Student: The target is a lipoyl domain-containing protein from Comamonadaceae, with this sequence: MRRELLVPKLGLTMAEGTLVEWMVKPGDAFRADQSIFVIESEKAATEIPAEADGTLLEITAELGATLAVGTVIGFWDDGAAGAGATAGAPSPPTSAQPPAPA

The starting design is an antibody Fv: VH: EVQLLESGGGLVQPGGSLRLSCAASGFTSKNYTMGWVRQAPGKGLEWVSSINTFLNEIYYADSVKGRFTISRDNSKNTLYLQMNSLRAEDTAVYYCAKHGLIYFGSDSDYWGQGTLVTVSS VL: DIQMTQSPSSLSASVGDRVTITCRASQYITSFLNWYQQKPGKAPKLLIYSASSLASGVPSRFSGSGSGTDFTLTISSLQPEDFATYYCQQNLDDPWTFGQGTKVEIK

Structure prediction before any mutation:
Amino acid sequence: MRRELLVPKLGLTMAEGTLVEWMVKPGDAFRADQSIFVIESEKAATEIPAEADGTLLEITAELGATLAVGTVIGFWDDGAAGAGATAGAPSPPTSAQPPAPA
Amino acid sequence: EVQLLESGGGLVQPGGSLRLSCAASGFTSKNYTMGWVRQAPGKGLEWVSSINTFLNEIYYADSVKGRFTISRDNSKNTLYLQMNSLRAEDTAVYYCAKHGLIYFGSDSDYWGQGTLVTVSS
Amino acid sequence: DIQMTQSPSSLSASVGDRVTITCRASQYITSFLNWYQQKPGKAPKLLIYSASSLASGVPSRFSGSGSGTDFTLTISSLQPEDFATYYCQQNLDDPWTFGQGTKVEIK
């Protein structure tokens, strides 16, 4: 299923962050806990881990942009059986069980 | 697979102390907000305390501020709740919880089985 | 803190009925809302995330809708195993607060 990637809220008072690096590119598979992009807030640059296995589909924000928490910065596919919209079946499970992205 | 295993609950007198532990496996706990949710008998869910992963920001519910302390040992992948000056109203099942990162819109919230704390004379 | 108010606090319904539970946030939360099911003696189980997305392994009779401040959980045809208490939870901002719960009794 196609899902949004958003600027995370990294702290209680954080209102915005700067997208400084992508560690994966569109078409890349990633695994849970794998770092996929870097957000800089105040003085800290923080690697942001994926919460689930998936594939990066699209990047929609420029590196170096300072963006409000919750701004869409890209899209990813979770590979899960269909809870949402599908365009020709992009969401079916990819095999007997968990994906094995590199 | 993700697992959260709570321990340390039990019976204690008012004014006493307990330390709850939550052993995490299947994920790196320091990468996620983790916390404690309690449920008194016959009551709803109450968020007690959490530790935010990135800035180590800590939340406490007003009902426990000054009495409870959350901490995390990253080398053991374990979350703790030190509960001091316990009162009868602290009687509850305490759940350890891992919260998903909201920027992913995923169903990766996980809960342990709970550990019962009873504060009684 | 963002307050979450559920309605009703309890309800009774027959097997096969359509059940609707509402949840209102005290502030705009976009779609950062989860629905949980809790059976006696068990930990809560995630049913719906992001207001409308069905969690893995959850029957399709469960659905969620809403955005902003007003949200709805619907069970299209109540089953005996759906006897439980249901909670909404916002996950936009710490603390990730819960509604007070809605107890659904069969009959």

How does it sit on the target?

Tutor: The prediction cannot place it with confidence. Every structure and outcome here is computed, a judgment of the modelled interface with no experiment behind it. Residues are numbered sequentially along each chain, and the binder's are called heavy or light.

Student: What does light L92D do?

Tutor: Light Leu92, in CDR-L3, has no reliable contacts to begin with. Predicted binding is about the same, so the start remains our working design, the one each new design is built on and compared with. The backbone of light Asp92 hydrogen-bonds to target Lys9, without evident benefit.

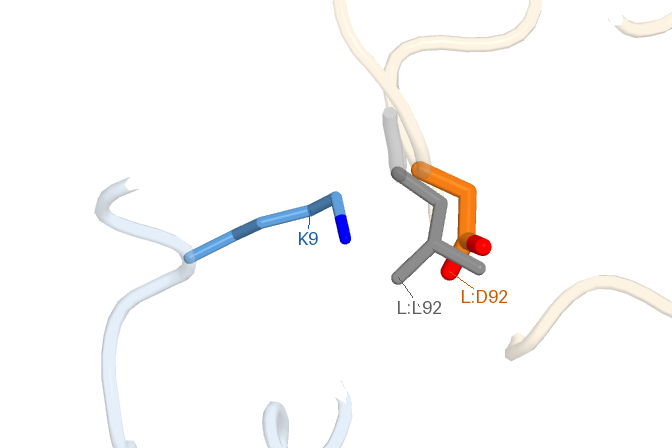
Light L92D near target Lys9, with the old binder laid onto the new pose, the old side chain gray, the new one orange and target residues blue. Here and below, any dashes link polar atoms that lie close in one sampled model; the description keeps to bonds found in a majority of the models.

Student: And heavy F54Y, in CDR-H2?

Tutor: No partners can be assigned to heavy Phe54 in the working design. This design comes out level and is set aside. The added hydroxyl leaves the binder's placement uncertain.

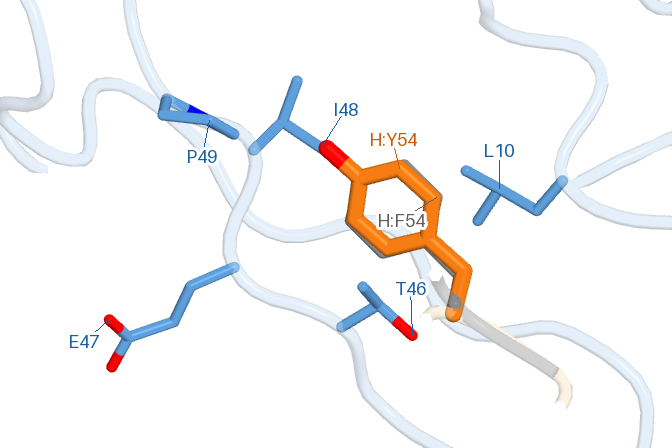
Heavy F54Y with target Leu10, Thr46, Glu47, Ile48 and Pro49.

Student: What about heavy Y103K together with light F32I?

Tutor: These remove aromatic rings from CDR-H3 and CDR-L1, neither with dependable contacts. The design comes out behind in the prediction, and both replacements are dropped. With the pose still unsettled, contacts cannot explain why.

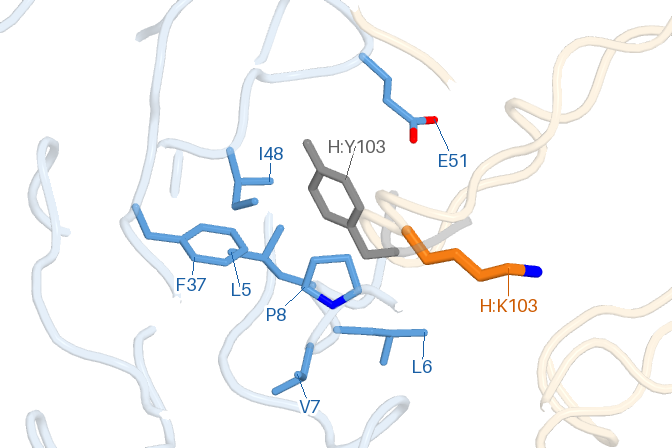
Heavy Y103K among target residues including Leu6, Pro8, Ile48 and Glu51.

Student: Suppose that light-chain ring is enlarged, with F32W.

Tutor: What light Phe32 touches is still undetermined. Predicted affinity hardly moves, so phenylalanine stays. Tryptophan brings no convincing placement either.

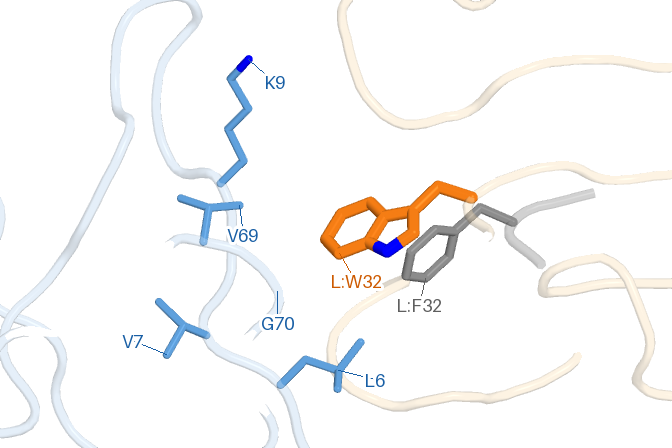
Light F32W with target Leu6, Val7, Lys9, Val69 and Gly70.

Student: How about heavy L101P with light P95I?

Tutor: One puts a proline into CDR-H3 and the other takes one out of CDR-L3, at positions with no established partners. Predicted binding is stronger, and this becomes the working design. The binder now has a defined pose, with heavy Pro101 against target Glu51 and light Ile95 against target Leu12. Proline may restrict its loop to a useful shape while isoleucine supplies a hydrophobic contact, but their contributions cannot be separated.

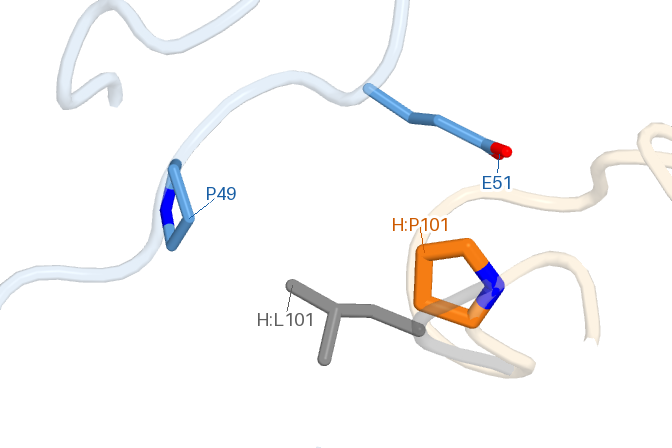
Heavy L101P with target Pro49 and Glu51.

Student: What happens with heavy L55E?

Tutor: Heavy Leu55, in CDR-H2, grazes target Leu10, Gly11 and Lys43. Predicted affinity decreases, so leucine is retained. The pose becomes uncertain again. Despite the nearby lysine, a carboxylate may be a poor neighbor for the nonpolar target Leu10.

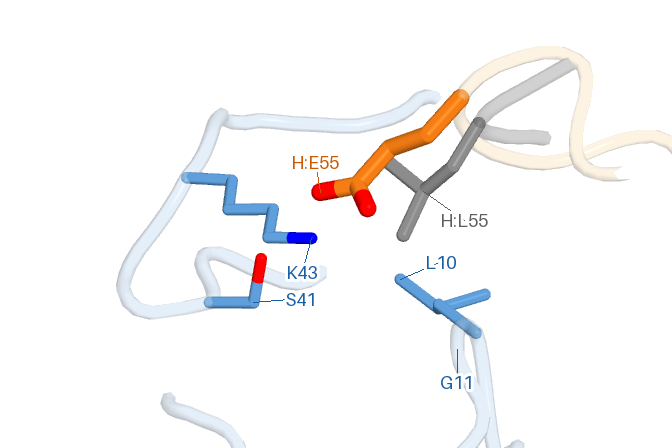
Heavy L55E laid onto the earlier design's pose, with target Leu10, Gly11, Ser41 and Lys43.

Student: And heavy F104M, in CDR-H3?

Tutor: Heavy Phe104 nestles among target Leu5, Phe30, Ile36, Ala50, Glu51, Ala52 and Trp76, and its backbone hydrogen-bonds to that tryptophan. The design comes out ahead in the prediction, and the replacement is carried forward. Methionine keeps all those contacts except target Ala52, and heavy Tyr103 gains packing against target Leu6. A flexible hydrophobic chain may fit this largely nonpolar pocket more easily than a rigid ring, letting its neighbor settle.

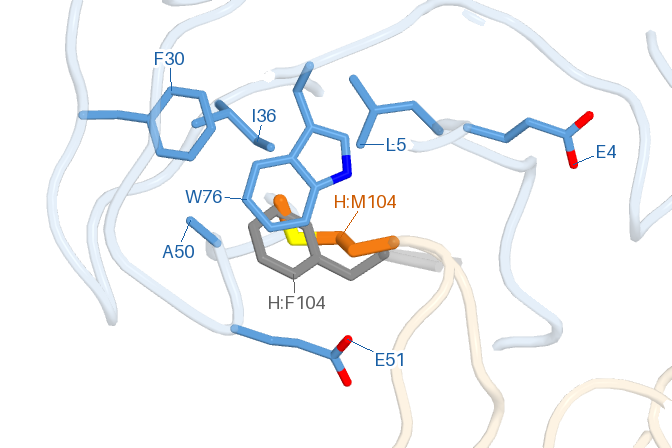
Heavy F104M among target residues including Leu5, Phe30, Ile36, Ala50 and Trp76.

Student: What does that neighbor's replacement, heavy Y103I, do?

Tutor: Heavy Tyr103 pairs backbone to backbone with target Leu6, lies against Leu6, Pro8, Ile48 and Glu51, and hydrogen-bonds to the backbone of target Pro49. Predicted binding is far weaker, so tyrosine stays. No reliable pose survives. Isoleucine lacks both the broad ring and the hydroxyl, so hydrophobicity alone is apparently insufficient.

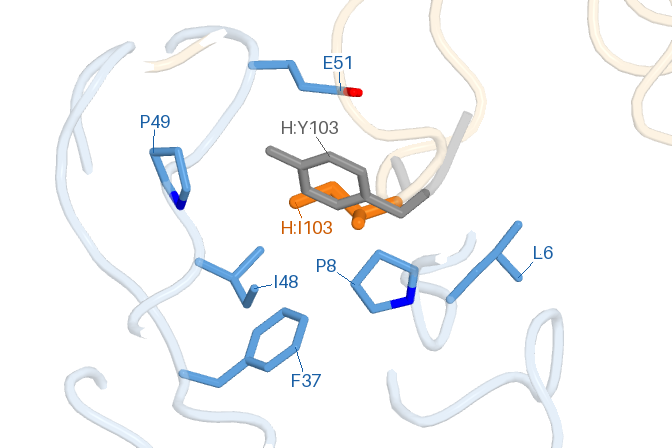
Heavy Y103I with target Leu6, Pro8, Phe37, Ile48, Pro49 and Glu51.

Student: What about heavy S108P, further along the loop?

Tutor: Heavy Ser108 only brushes target Glu51. The design is inferior by the score and is discarded. Proline makes no consistent target contact, and heavy Gly105 loses its backbone hydrogen bond to target Arg3. The constraint probably alters the loop's shape, which would let a peripheral residue affect contacts elsewhere.

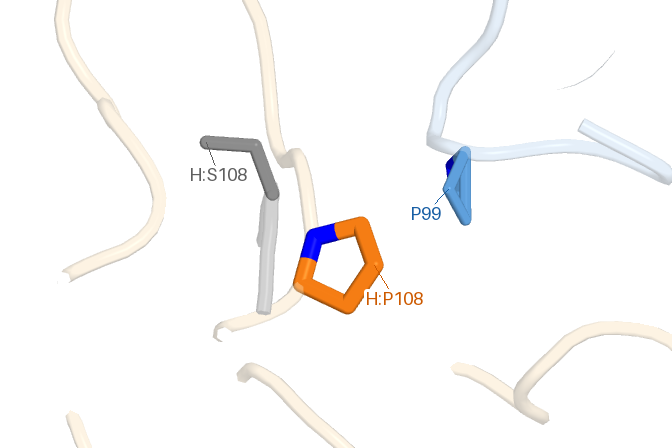
Heavy S108P with target Pro99, the old binder laid onto the new pose.

Student: And heavy M104R?

Tutor: Heavy Met104 occupies the pocket of target Leu5, Phe30, Ile36, Ala50, Glu51 and Trp76, with its backbone bonded to the tryptophan. Predicted affinity is much lower, and the working design keeps methionine. The binder can no longer be placed reliably. Arginine is also long and flexible, but burying its charge among mostly nonpolar residues is likely costly.

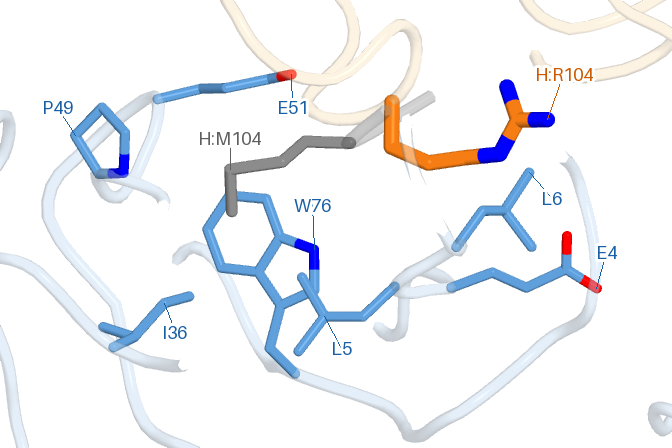
Heavy M104R among target residues including Leu5, Ile36, Glu51 and Trp76.

Student: What comes of heavy N31S, in CDR-H1?

Tutor: Heavy Asn31 makes only glancing contact with target Asp33. Predicted affinity increases greatly, giving a new working design. Serine itself just skims target Asp33 and Pro49, but its neighbors engage. Heavy Ser29 hydrogen-bonds to target Asp33 and rests against Glu51, and the backbone of heavy Lys30 also bonds to that aspartate. Heavy Phe54, meanwhile, loses its packing against target Leu10. The smaller side chain plausibly lets CDR-H1 approach these acidic residues more closely.

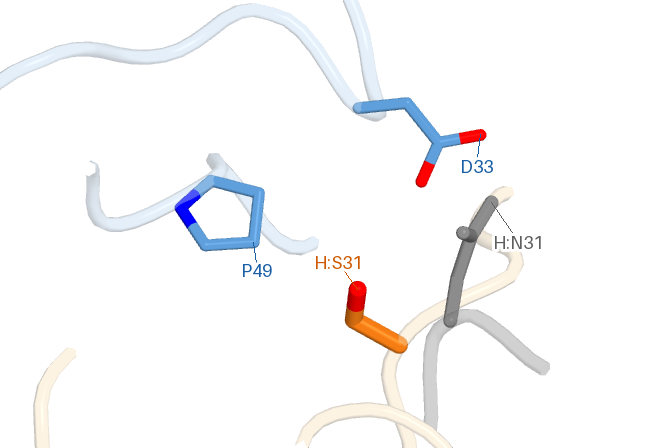
Heavy N31S with target Asp33 and Pro49.

Student: How does heavy S106N with light Y49T fare?

Tutor: Heavy Ser106 hydrogen-bonds to target Glu51, while light Tyr49, in the framework, lightly touches target Met1 and Arg3. The pair comes out behind in the prediction, and neither is kept. Asparagine loses the bond and merely grazes target Arg3, and threonine has no lasting contact. The missing bond is a plausible cause, though either replacement could contribute.

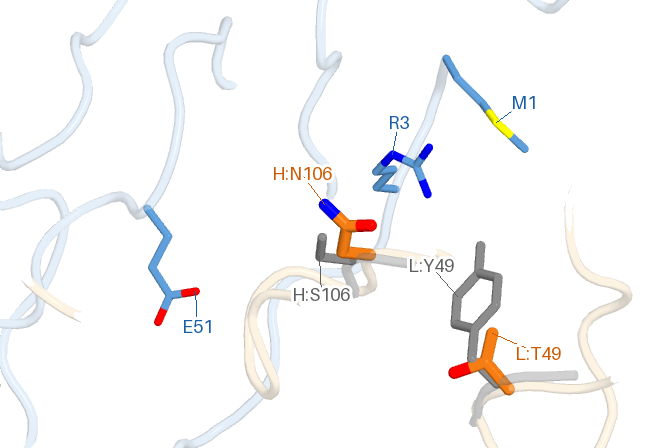
Heavy S106N and light Y49T with target Met1, Arg3 and Glu51.

Student: What about heavy G105Y?

Tutor: Heavy Gly105 uses its backbone to hydrogen-bond to target Arg3 and to the backbone of target Glu4. The design is far inferior by the score, so glycine remains. Tyrosine makes neither bond and only brushes target Arg3, while heavy Ser106 loses its bond to target Glu51. The bulky, rigid ring probably pushes this stretch off the target strand.

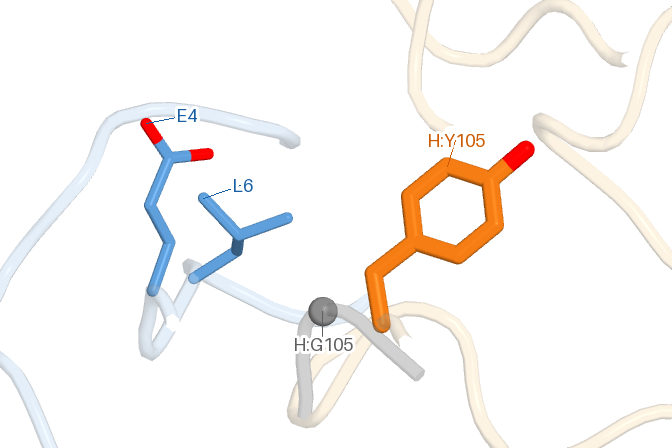
Heavy G105Y with target Glu4 and Leu6.

Student: Suppose light L92D returns, together with light D93L.

Tutor: In the working design, light Leu92 leans on target Lys9, and light Asp93 on target Lys9 and Leu12. Predicted affinity is higher, and both replacements are adopted. Light Asp92 forms a salt bridge with target Lys9, while light Leu93 lies against target Lys9, Gly11 and Leu12. The swap seems to match charge with charge and leucine with leucine. L92D alone made no difference earlier, but that was in the poorly placed starting design, so the credit here belongs to the pair.

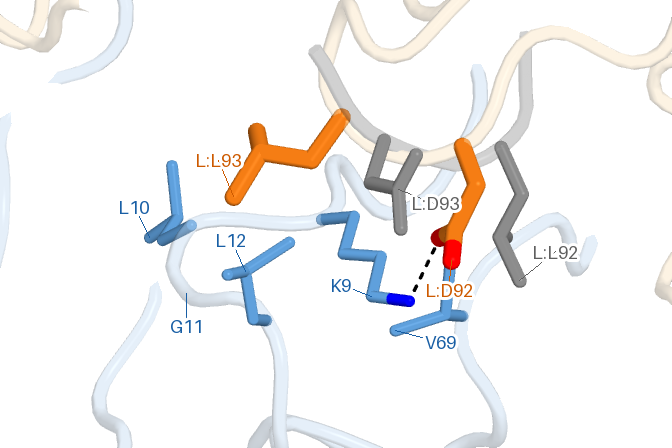
Light L92D and D93L with target Lys9, Leu10, Gly11, Leu12 and Val69.

Student: And heavy L55F with light Y49N?

Tutor: Heavy Leu55 rests on target Leu10, and light Tyr49 just reaches target Arg3. Predicted binding is weaker, so the working design stands. Phenylalanine still meets target Leu10, but asparagine has no stable contact, the binder shifts, and heavy Phe54 loses its packing against target Ile48. Either the added bulk or the loss of the framework ring could cause the shift.

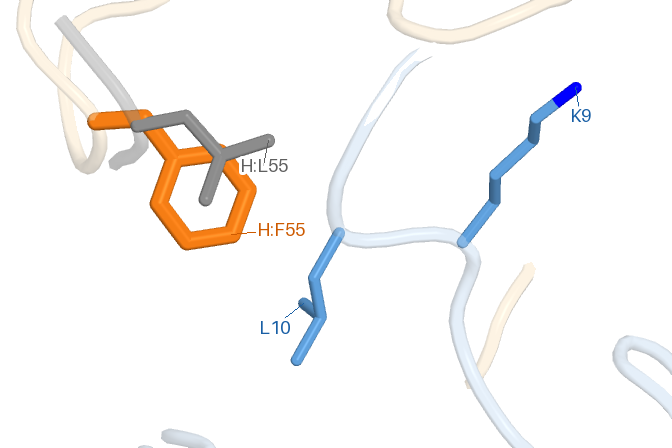
Heavy L55F with target Lys9 and Leu10.

Student: What does heavy G105Q do?

Tutor: Heavy Gly105 still has its backbone bonds to target Arg3 and Glu4. Predicted affinity is essentially unchanged, and glycine is kept. Glutamine preserves the bond to target Arg3, trades the backbone pairing for a side-chain bond to Glu4, and lies against Glu4 and Leu6. Light Phe32 gains target Leu6 but loses Val69 and Gly70, and heavy Met104 loses target Ile36. The gains and losses appear to cancel. This position can evidently take a flexible side chain, even though it takes tyrosine badly.

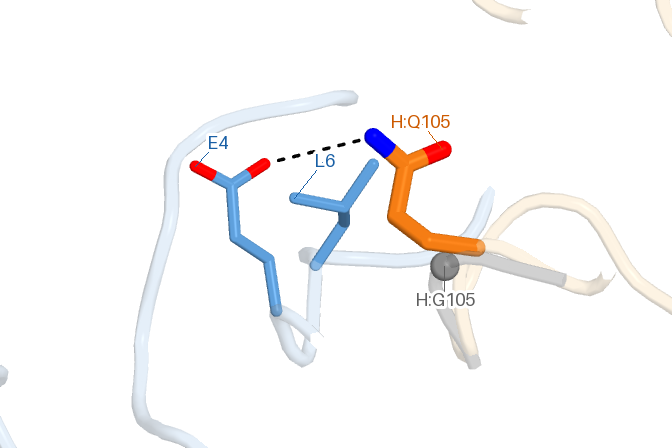
Heavy G105Q with target Glu4 and Leu6.

Student: Which design is best overall?

Tutor: The one carrying heavy N31S, L101P and F104M with light L92D, D93L and P95I. It comes out far ahead of the start in the prediction, and its interface is confidently modelled.

Its sequence is: VH: EVQLLESGGGLVQPGGSLRLSCAASGFTSKSYTMGWVRQAPGKGLEWVSSINTFLNEIYYADSVKGRFTISRDNSKNTLYLQMNSLRAEDTAVYYCAKHGPIYMGSDSDYWGQGTLVTVSS VL: DIQMTQSPSSLSASVGDRVTITCRASQYITSFLNWYQQKPGKAPKLLIYSASSLASGVPSRFSGSGSGTDFTLTISSLQPEDFATYYCQQNDLDIWTFGQGTKVEIK

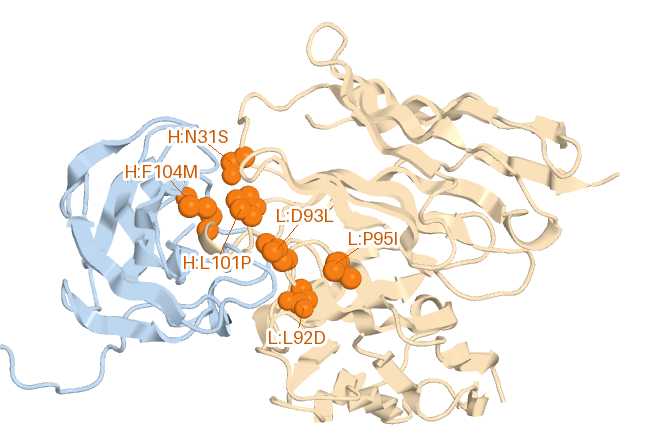
The whole final complex, with the target pale blue, the binder pale orange and side chains that differ from the start as orange spheres.

Student: So what does this target want from a binder?

Tutor: The predictions favor an interface centered on CDR-H3, whose backbone bonds to the target strand running from Arg3 to Leu6. They favor tyrosine at heavy 103, for its ring and hydroxyl, and flexible, nonpolar methionine at heavy 104, in the pocket by target Leu5, Ile36 and Trp76. Glycine or glutamine suits heavy 105. Around these, heavy Pro101 and Ser106 meet target Glu51, and heavy Asp107 forms a salt bridge with target Arg3.

Small serine is favored at heavy 31, with heavy Ser29 and Lys30 bonding to target Asp33. Nonpolar contacts extend the interface: heavy Phe54 on target Thr46, Ile48 and Pro49, heavy Leu55 on target Leu10, and light Phe32 on target Val69 and Gly70. The favored CDR-L3 has an acid at light 92 facing target Lys9, and hydrophobic residues at light 93 and 95 that join heavy Tyr59 around target Leu12.

The predictions argue against arginine at heavy 104, isoleucine at heavy 103 and tyrosine at heavy 105, and less strongly against glutamate at heavy 55 and proline at heavy 108. Together these suggest keeping charge off the nonpolar patches, keeping the anchoring tyrosine, and preserving the loop shape that lets CDR-H3 bond to the target strand.